# Shaping a nanobody against a bacterial cupin protein

The target is a bacterial (S)-ureidoglycine aminohydrolase cupin domain-containing protein: MSRSVFEAVRLDDVVLQPSPIDPGWIIEGAPVARSGRWSCSPDSTTSMWVWDCTAGRFNWYFDCDETIHVIEGEVIVSSDGDAPRTLRAGDAALFYAGSRTEWHVPKYVRKHAILRPHIAGPALFVHKAFRKLASALR

The starting binder is a nanobody of 117 residues: QWQLVESGGGLVQAGGSLRLSCTASGFTLSSYNNGWYRQTAGNEREWVAFIRRDGITYYADSVKGRFTISRDNAKNTVYLQMNSLKPEDTAVYYCAAWEHSGYDTSWGQGTPVTVSS

Co-folded model of the target and the binder:
Amino acid sequence: MSRSVFEAVRLDDVVLQPSPIDPGWIIEGAPVARSGRWSCSPDSTTSMWVWDCTAGRFNWYFDCDETIHVIEGEVIVSSDGDAPRTLRAGDAALFYAGSRTEWHVPKYVRKHAILRPHIAGPALFVHKAFRKLASALR
Amino acid sequence: QWQLVESGGGLVQAGGSLRLSCTASGFTLSSYNNGWYRQTAGNEREWVAFIRRDGITYYADSVKGRFTISRDNAKNTVYLQMNSLKPEDTAVYYCAAWEHSGYDTSWGQGTPVTVSS
Repeated sequence: MSRSVFEAVRLDDVVLQPSPIDPGWIIEGAPVARSGRWSCSPDSTTSMWVWDCTAGRFNWYFDCDETIHVIEGEVIVSSDGDAPRTLRAGDAALFYAGSRTEWHVPKYVRKHAILRPHIAGPALFVHKAFRKLASALR
Repeated sequence: QWQLVESGGGLVQAGGSLRLSCTASGFTLSSYNNGWYRQTAGNEREWVAFIRRDGITYYADSVKGRFTISRDNAKNTVYLQMNSLKPEDTAVYYCAAWEHSGYDTSWGQGTPVTVSS
């Protein structure tokens, strides 16, 4: 039997479950967040999610590099020393691991998110060595 | 395998008390935020009480002063002490654990609580 070489989903079909925001991050309101993972890479270094959230203000501290695409609604994002930026449907952003942000959802936001956890330097070095070896065997 | 198992639910008269327990296996509960949610038929789960990994607690307005969340690290267990119960507290209660954001939240299977008038 042949194996699948790709996965695909309609993002609107991803089932969302409660996805609590750290209560210590909440600044204002009672935002209700949900998320659903629709896939991850075979090596588990990347996961793909849909996330949504109702009105509120909260801090968001990133443990991973997180790329988002806003599907619906909007969120206002700020960090220390920078002017706030509104992200609306059609916008994308990359948040770096270790960053601190403040999020303000005026009504509602839904996003596609891709999370990539930090890869330790020794493991990355080994990966690069294998790529060089594979290239050399041509 | 991460597992959360709730217990302590049941039938109680209004004004009564119940203590819910949630025991984790496969991970250390105190390394994560822990919480209780509840759900009635036809509605979304609503948060009830949270305890952060540093021990700071938060409560929904509807339960403040009546419910207390606590954690026993030696038993790897989080508790919800529910006093002065009202019929509107009737729900299935779920235990949850999560890191910072709610991505990959671990949920228990729920324990039903019925408060009769």

The site on the target includes a loop running from Q17 to D22, a helical turn at P23, G24 and W25, and another loop carrying D63. Its strands supply hydrophobic side chains (W49, W51, W60, A113, L115) alongside polar ones (S35, R37, E66, K111).

All structures and outcomes here are computed predictions, and none comes from an experiment. Residues are numbered sequentially along each chain, with no antibody scheme. Each candidate is made from and compared with the best design so far, called the reference.

## T105→V

The binder's T105, in CDR3, only grazes target P18, S19 and P20. Is T105→V a predicted gain, a loss or neutral for binding?

A gain. Valine settles against target P20, and replacing a hydroxyl with a methyl probably suits that nonpolar ring. This candidate becomes the reference.

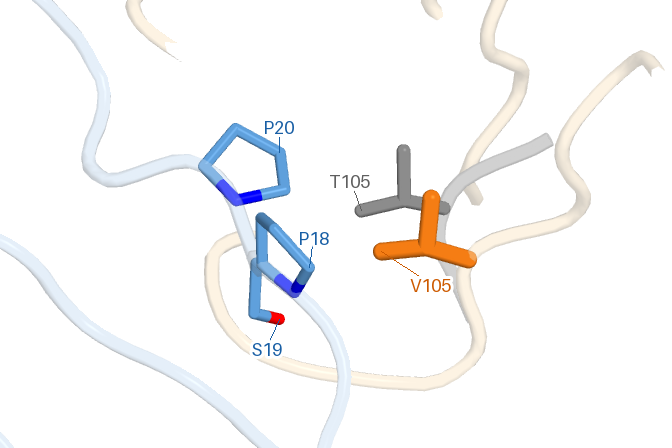
T105→V beside target P18, S19 and P20, with the old side chain gray, the new one orange and target residues blue. Each close-up shows one of several predicted models, with close polar atoms joined by dashes; the text counts only contacts that most of the models share.

## H100→S

In the reference, H100 of CDR3 lightly brushes target D63 and C64. Does H100→S tend to improve or spoil modelled binding?

It seems to do neither. Serine rests on target W25, and binder Y103 adds packing against target S35. The histidine may have been contributing little. The reference stays.

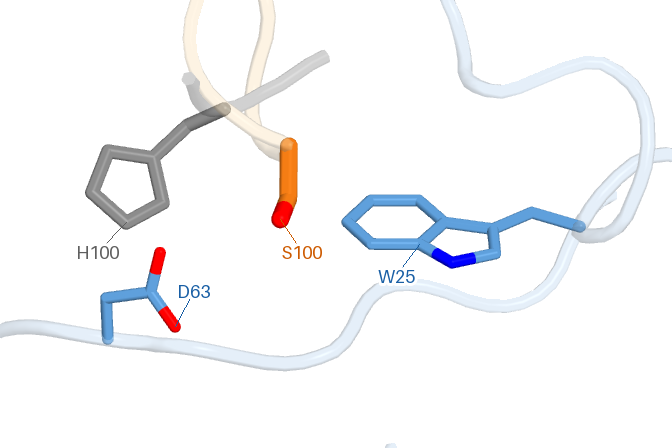
H100→S near target W25 and D63, with the old binder overlaid on the new pose.

## H100→R

So if we replace the same histidine, with its faint touch on target D63 and C64, through H100→R, does predicted binding go down?

No, it goes up. Arginine lies against target W25, Y61 and D63 and forms a salt bridge with D63, although binder S101 eases off target W60. Its reach and positive charge plausibly help in this setting. The swap is carried forward.

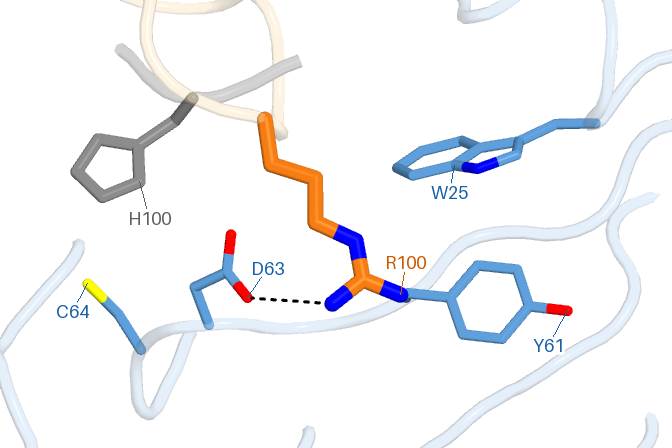
H100→R with target W25, Y61, D63 and C64.

## Y58→L

The binder's Y58, in CDR2, covers P23 and G24 of the target's helical turn. Would you expect a gain, a loss or no change from Y58→L?

A large predicted loss. Leucine keeps P23 but misses G24. CDR3 also shifts: S101 gains contacts with target D22 and W25, while backbone hydrogen bonds to target S19 and S35 disappear. The broad ring may help seat the whole binder, and the reference keeps it.

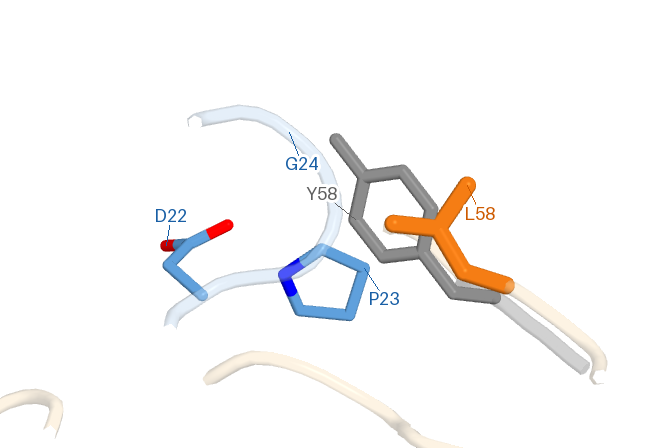
Y58→L beside target D22, P23 and G24.

## G102→S

The backbone of binder G102 hydrogen-bonds to target S19. Is G102→S likely to improve binding or spoil it?

It is predicted to spoil it badly. Serine hardly meets S19, which bonds to binder Y103 instead. Salt bridges from binder E44 to target R34 and from binder R52 to target D22 are lost. The loop probably depends on glycine's small size or backbone freedom, and the swap is dropped.

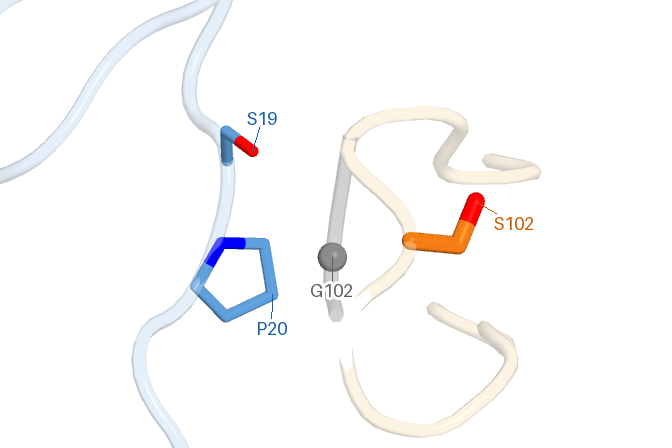
G102→S next to target S19 and P20.

## S101→N

Binder S101 makes only glancing contact with target P20, W60 and D63. If we introduce S101→N, does computed binding fall?

No, it holds steady. Asparagine leans on target W60, but that contact brings no clear advantage, so the reference is unchanged.

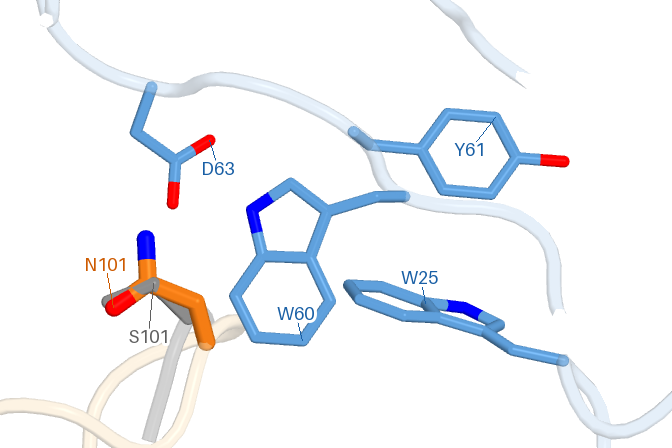
S101→N among target W25, W60, Y61 and D63.

## Y103→H

Binder Y103 nestles among target W49, W51, E66, A113 and L115, and hydrogen-bonds to E66 and K111. Does Y103→H count as a gain, a loss or neutral?

A large loss in predicted binding. Histidine retains the packing on W49 and W51 and a backbone bond to target S35, but loses the rest. It seems too short to reach the polar partners of tyrosine's hydroxyl. Tyrosine stays.

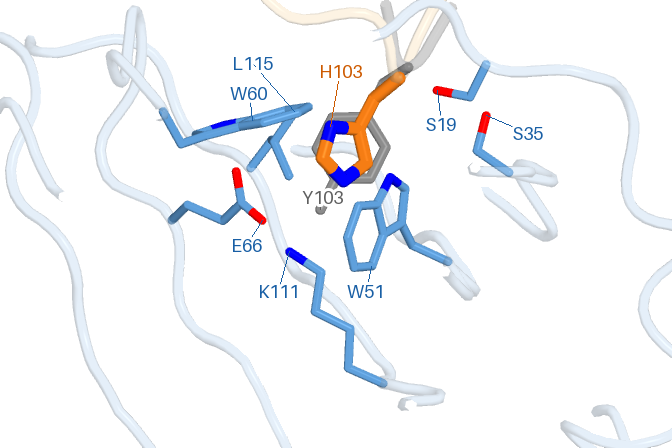
Y103→H with target S19, S35, W51, W60, E66, K111 and L115.

## S101→P

The reference still has S101, skimming target P20, W60 and D63. Would S101→P help or harm modelled binding?

It harms it greatly and is set aside. Proline meets target W25, while binder R100 loses that contact and binder Y103 loses its backbone bond to target S35. Since asparagine is tolerated here, proline's constrained backbone is the likely trouble.

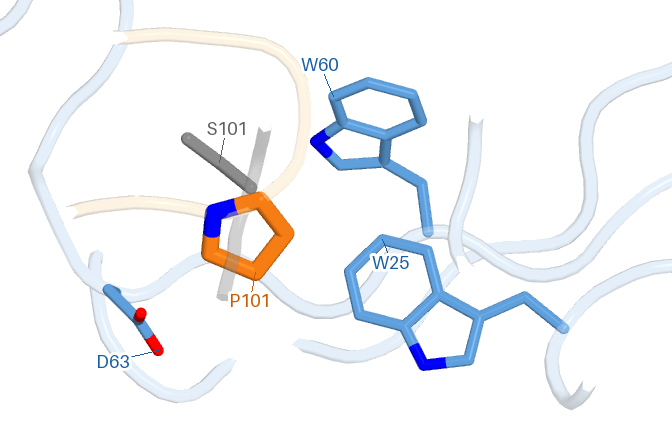
S101→P near target W25, W60 and D63.

## R100→V and G102→V

Binder R100 touches target W25 and Y61 and pairs with D63, while binder G102 bonds to target S19. If R100→V and G102→V come together, does predicted binding go down?

Yes, it drops sharply. V100 only grazes target L115. V102 keeps the S19 bond and adds packing on target W25 and W60, but the salt bridges to target D63, R34 and D22 are gone. Lost charge pairing and a crowded loop could both matter, and this candidate cannot separate them. Neither swap is kept.

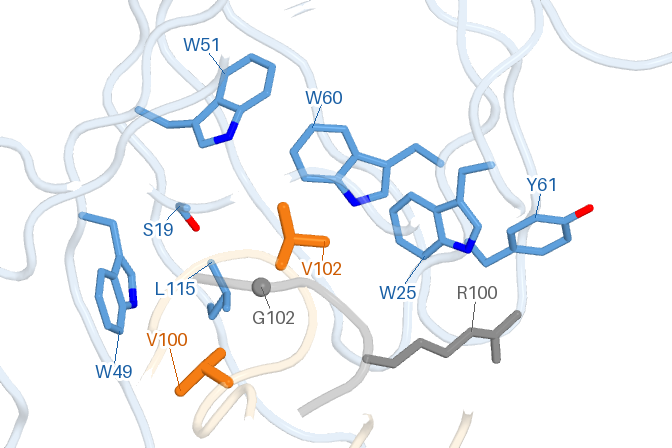
R100→V and G102→V amid target S19, W25, W49, W51, W60, Y61 and L115.

## W98→F

Binder W98, early in CDR3, rests on target P20. How would you call W98→F: gain, loss or neutral?

A predicted loss, so the reference stands. Phenylalanine still rests on P20, and the local contact does not explain the result. Changes elsewhere may: binder N33 gains a hydrogen bond to target D22, but the salt bridges to target D22 and R34 break.

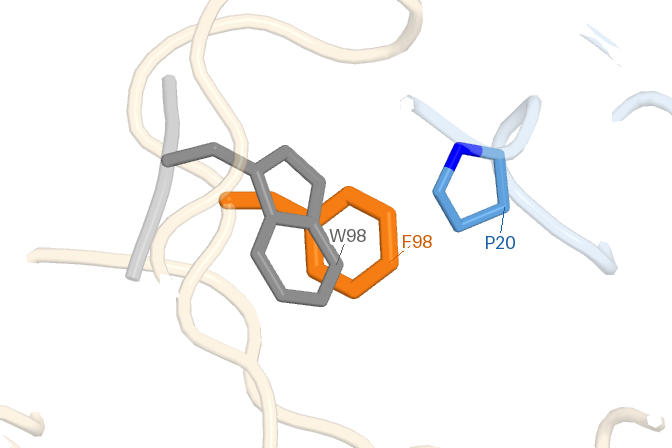
W98→F beside target P20.

## Y58→M

Back in CDR2, binder Y58 spans target P23 and G24. Does Y58→M tend to strengthen or weaken computed binding?

It weakens it, and the swap is discarded. Methionine holds G24 but not P23, and the salt bridges to target D22 and R34 again vanish. Leucine and methionine each cover only part of the turn, which suggests that a flat ring fits it better.

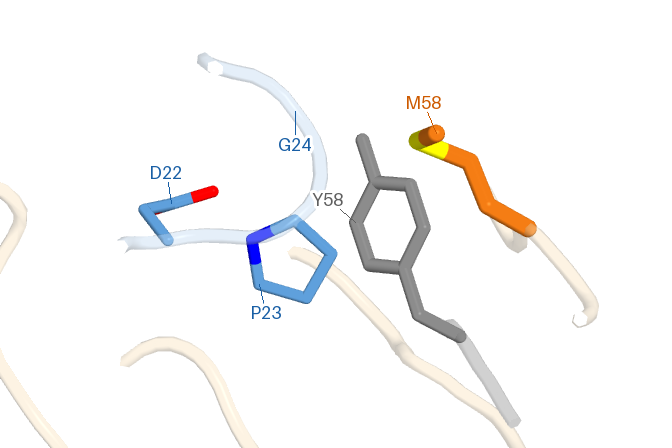
Y58→M with target D22, P23 and G24.

## I56→T and W98→L

Binder I56, in CDR2, has no lasting contact with the target, while binder W98 lies against target P20. With I56→T and W98→L together, does predicted binding decline?

No, it rises, and both swaps enter the reference. T56 makes no steady contact either, and L98 scarcely reaches P20. Elsewhere, binder Y103 gains a backbone bond to target S19 and packing on target W60, though the bridge to target R34 and binder R100's contact with target W25 are lost. CDR3 may settle better around a smaller residue, but neither swap can be credited alone.

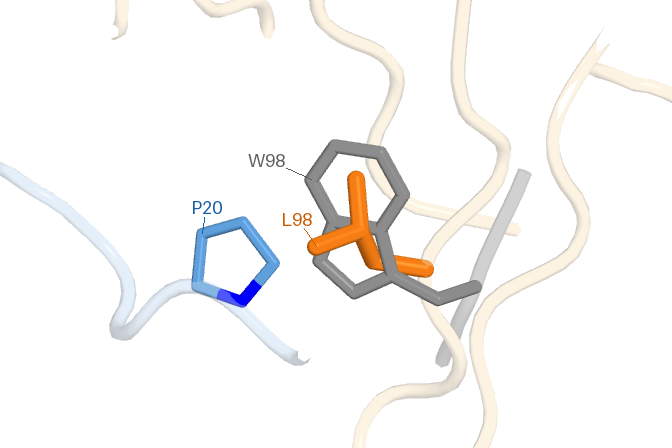
W98→L next to target P20.

## D104→I

Binder D104 now forms a salt bridge with target R37 and sits against target W49. Is D104→I a gain, a loss or neutral?

A large computed loss. Isoleucine turns to target S19, with packing and a backbone bond, while binder Y103 and V105 lose their backbone bonds to target S19, S35 and Q17. A new bridge from binder R53 to target D63 apparently cannot make up for these and the missing R37 pairing. Aspartate stays.

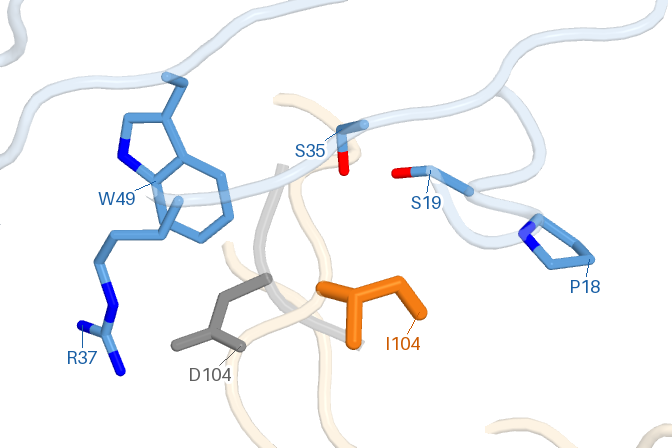
D104→I among target P18, S19, S35, R37 and W49.

## D104→Y

Starting again from binder D104, paired with target R37 and touching W49, would D104→Y improve or spoil predicted binding?

It spoils it severely and is not kept. Tyrosine preserves the W49 contact, but the salt bridge goes, as does binder V105's backbone bond to target Q17. Both replacements point to a need for aspartate's charge, and perhaps its compactness.

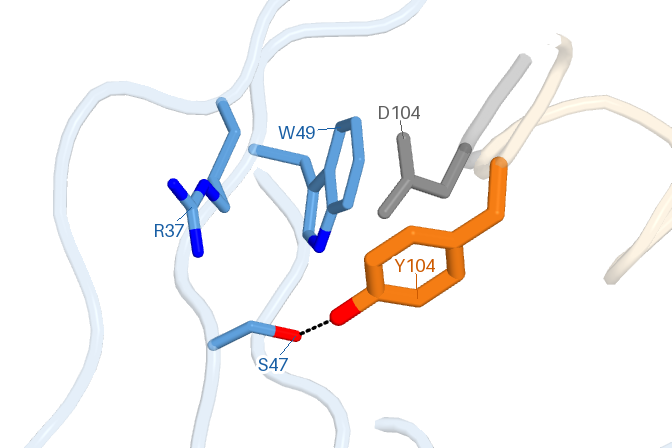
D104→Y near target R37, S47 and W49.

## R100→H

In the current reference, R100 lies against target D63 and forms a salt bridge with it. If R100→H restores the original residue, does modelled binding go down?

No, it stays about level. Histidine touches D63 without the bridge, and binder L98 closes onto target P20. Arginine's earlier advantage may depend on its surroundings, since it had already lost its packing on target W25 and Y61. The reference retains R100.

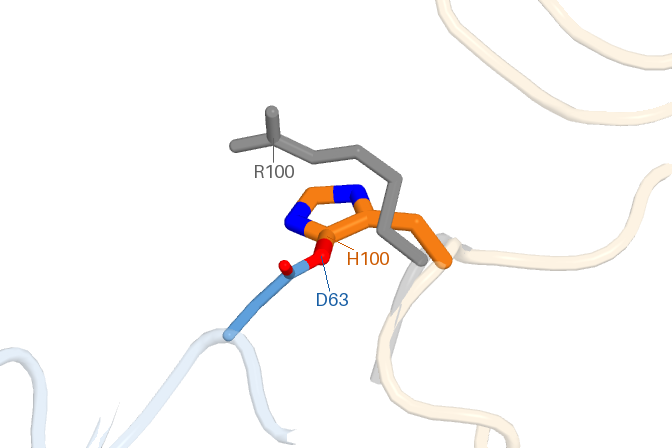
R100→H beside target D63.

## F50→L and R100→Y

Binder F50, in CDR2, presses on target D22 and P23, and binder R100 pairs with target D63. Do F50→L and R100→Y add up to a gain, a loss or no change?

A large predicted loss, and neither is adopted. L50 keeps only P23, and Y100 touches D63 without a salt bridge. Binder Y58 also slips off target G24, and the backbone bond to target Q17 is lost. Either swap, or both, could be responsible.

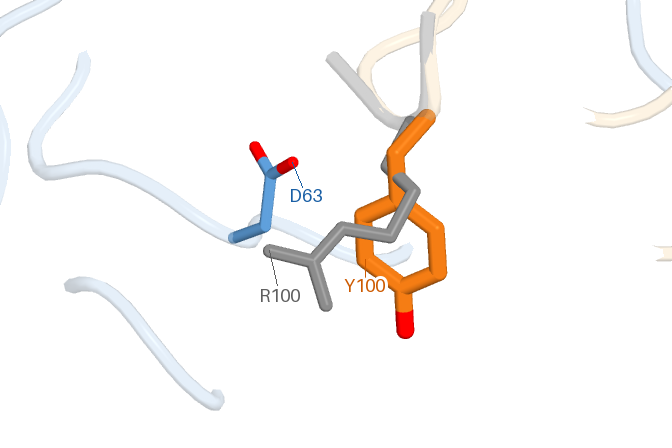
R100→Y beside target D63.

## The resulting design

The best design carries I56→T, W98→L, H100→R and T105→V. It is predicted to bind far better than the start, and its interface is modelled with confidence.

Its sequence is: QWQLVESGGGLVQAGGSLRLSCTASGFTLSSYNNGWYRQTAGNEREWVAFIRRDGTTYYADSVKGRFTISRDNAKNTVYLQMNSLKPEDTAVYYCAALERSGYDVSWGQGTPVTVSS

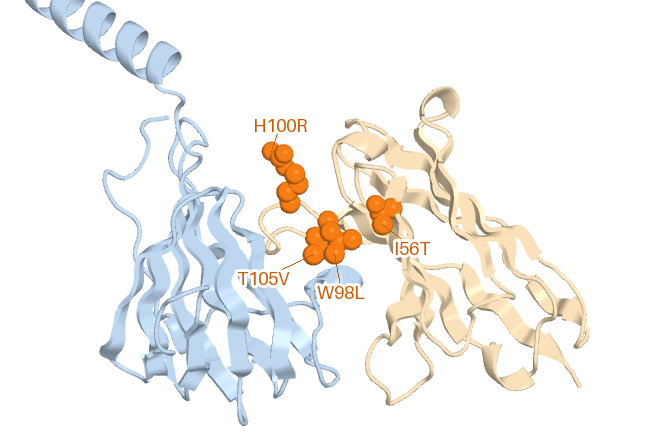
The final complex, with the target pale blue, the binder pale orange and side chains that differ from the start as orange spheres.

## What this target wants

The predictions favor an interface centered on the binder's G102, Y103 and D104. Glycine lets the backbone meet target S19. Tyrosine lies among the target's tryptophans while bonding to E66 and K111, and aspartate pairs with target R37. Beside them, valine is preferred to threonine at binder position 105, against the target's Q17 to P20 stretch.

They also favor an aromatic ring at binder position 58, over target P23 and G24. In the final model, binder F50 and R52 engage target D22, and framework residues Y37, W47 and W107 cover the target's prolines.

Binder position 100 is more forgiving, with arginine or histidine serving near target D63 in the final setting, and position 101 accepts serine or asparagine. Leucine at 98 is supported only together with threonine at 56.

The predictions argue against proline at 101, a side chain at 102, histidine at 103, bulky uncharged residues at 104, leucine or methionine at 58, and phenylalanine at 98. Several of these keep or add a local contact while bonds elsewhere disappear, so judge each swap across the whole interface.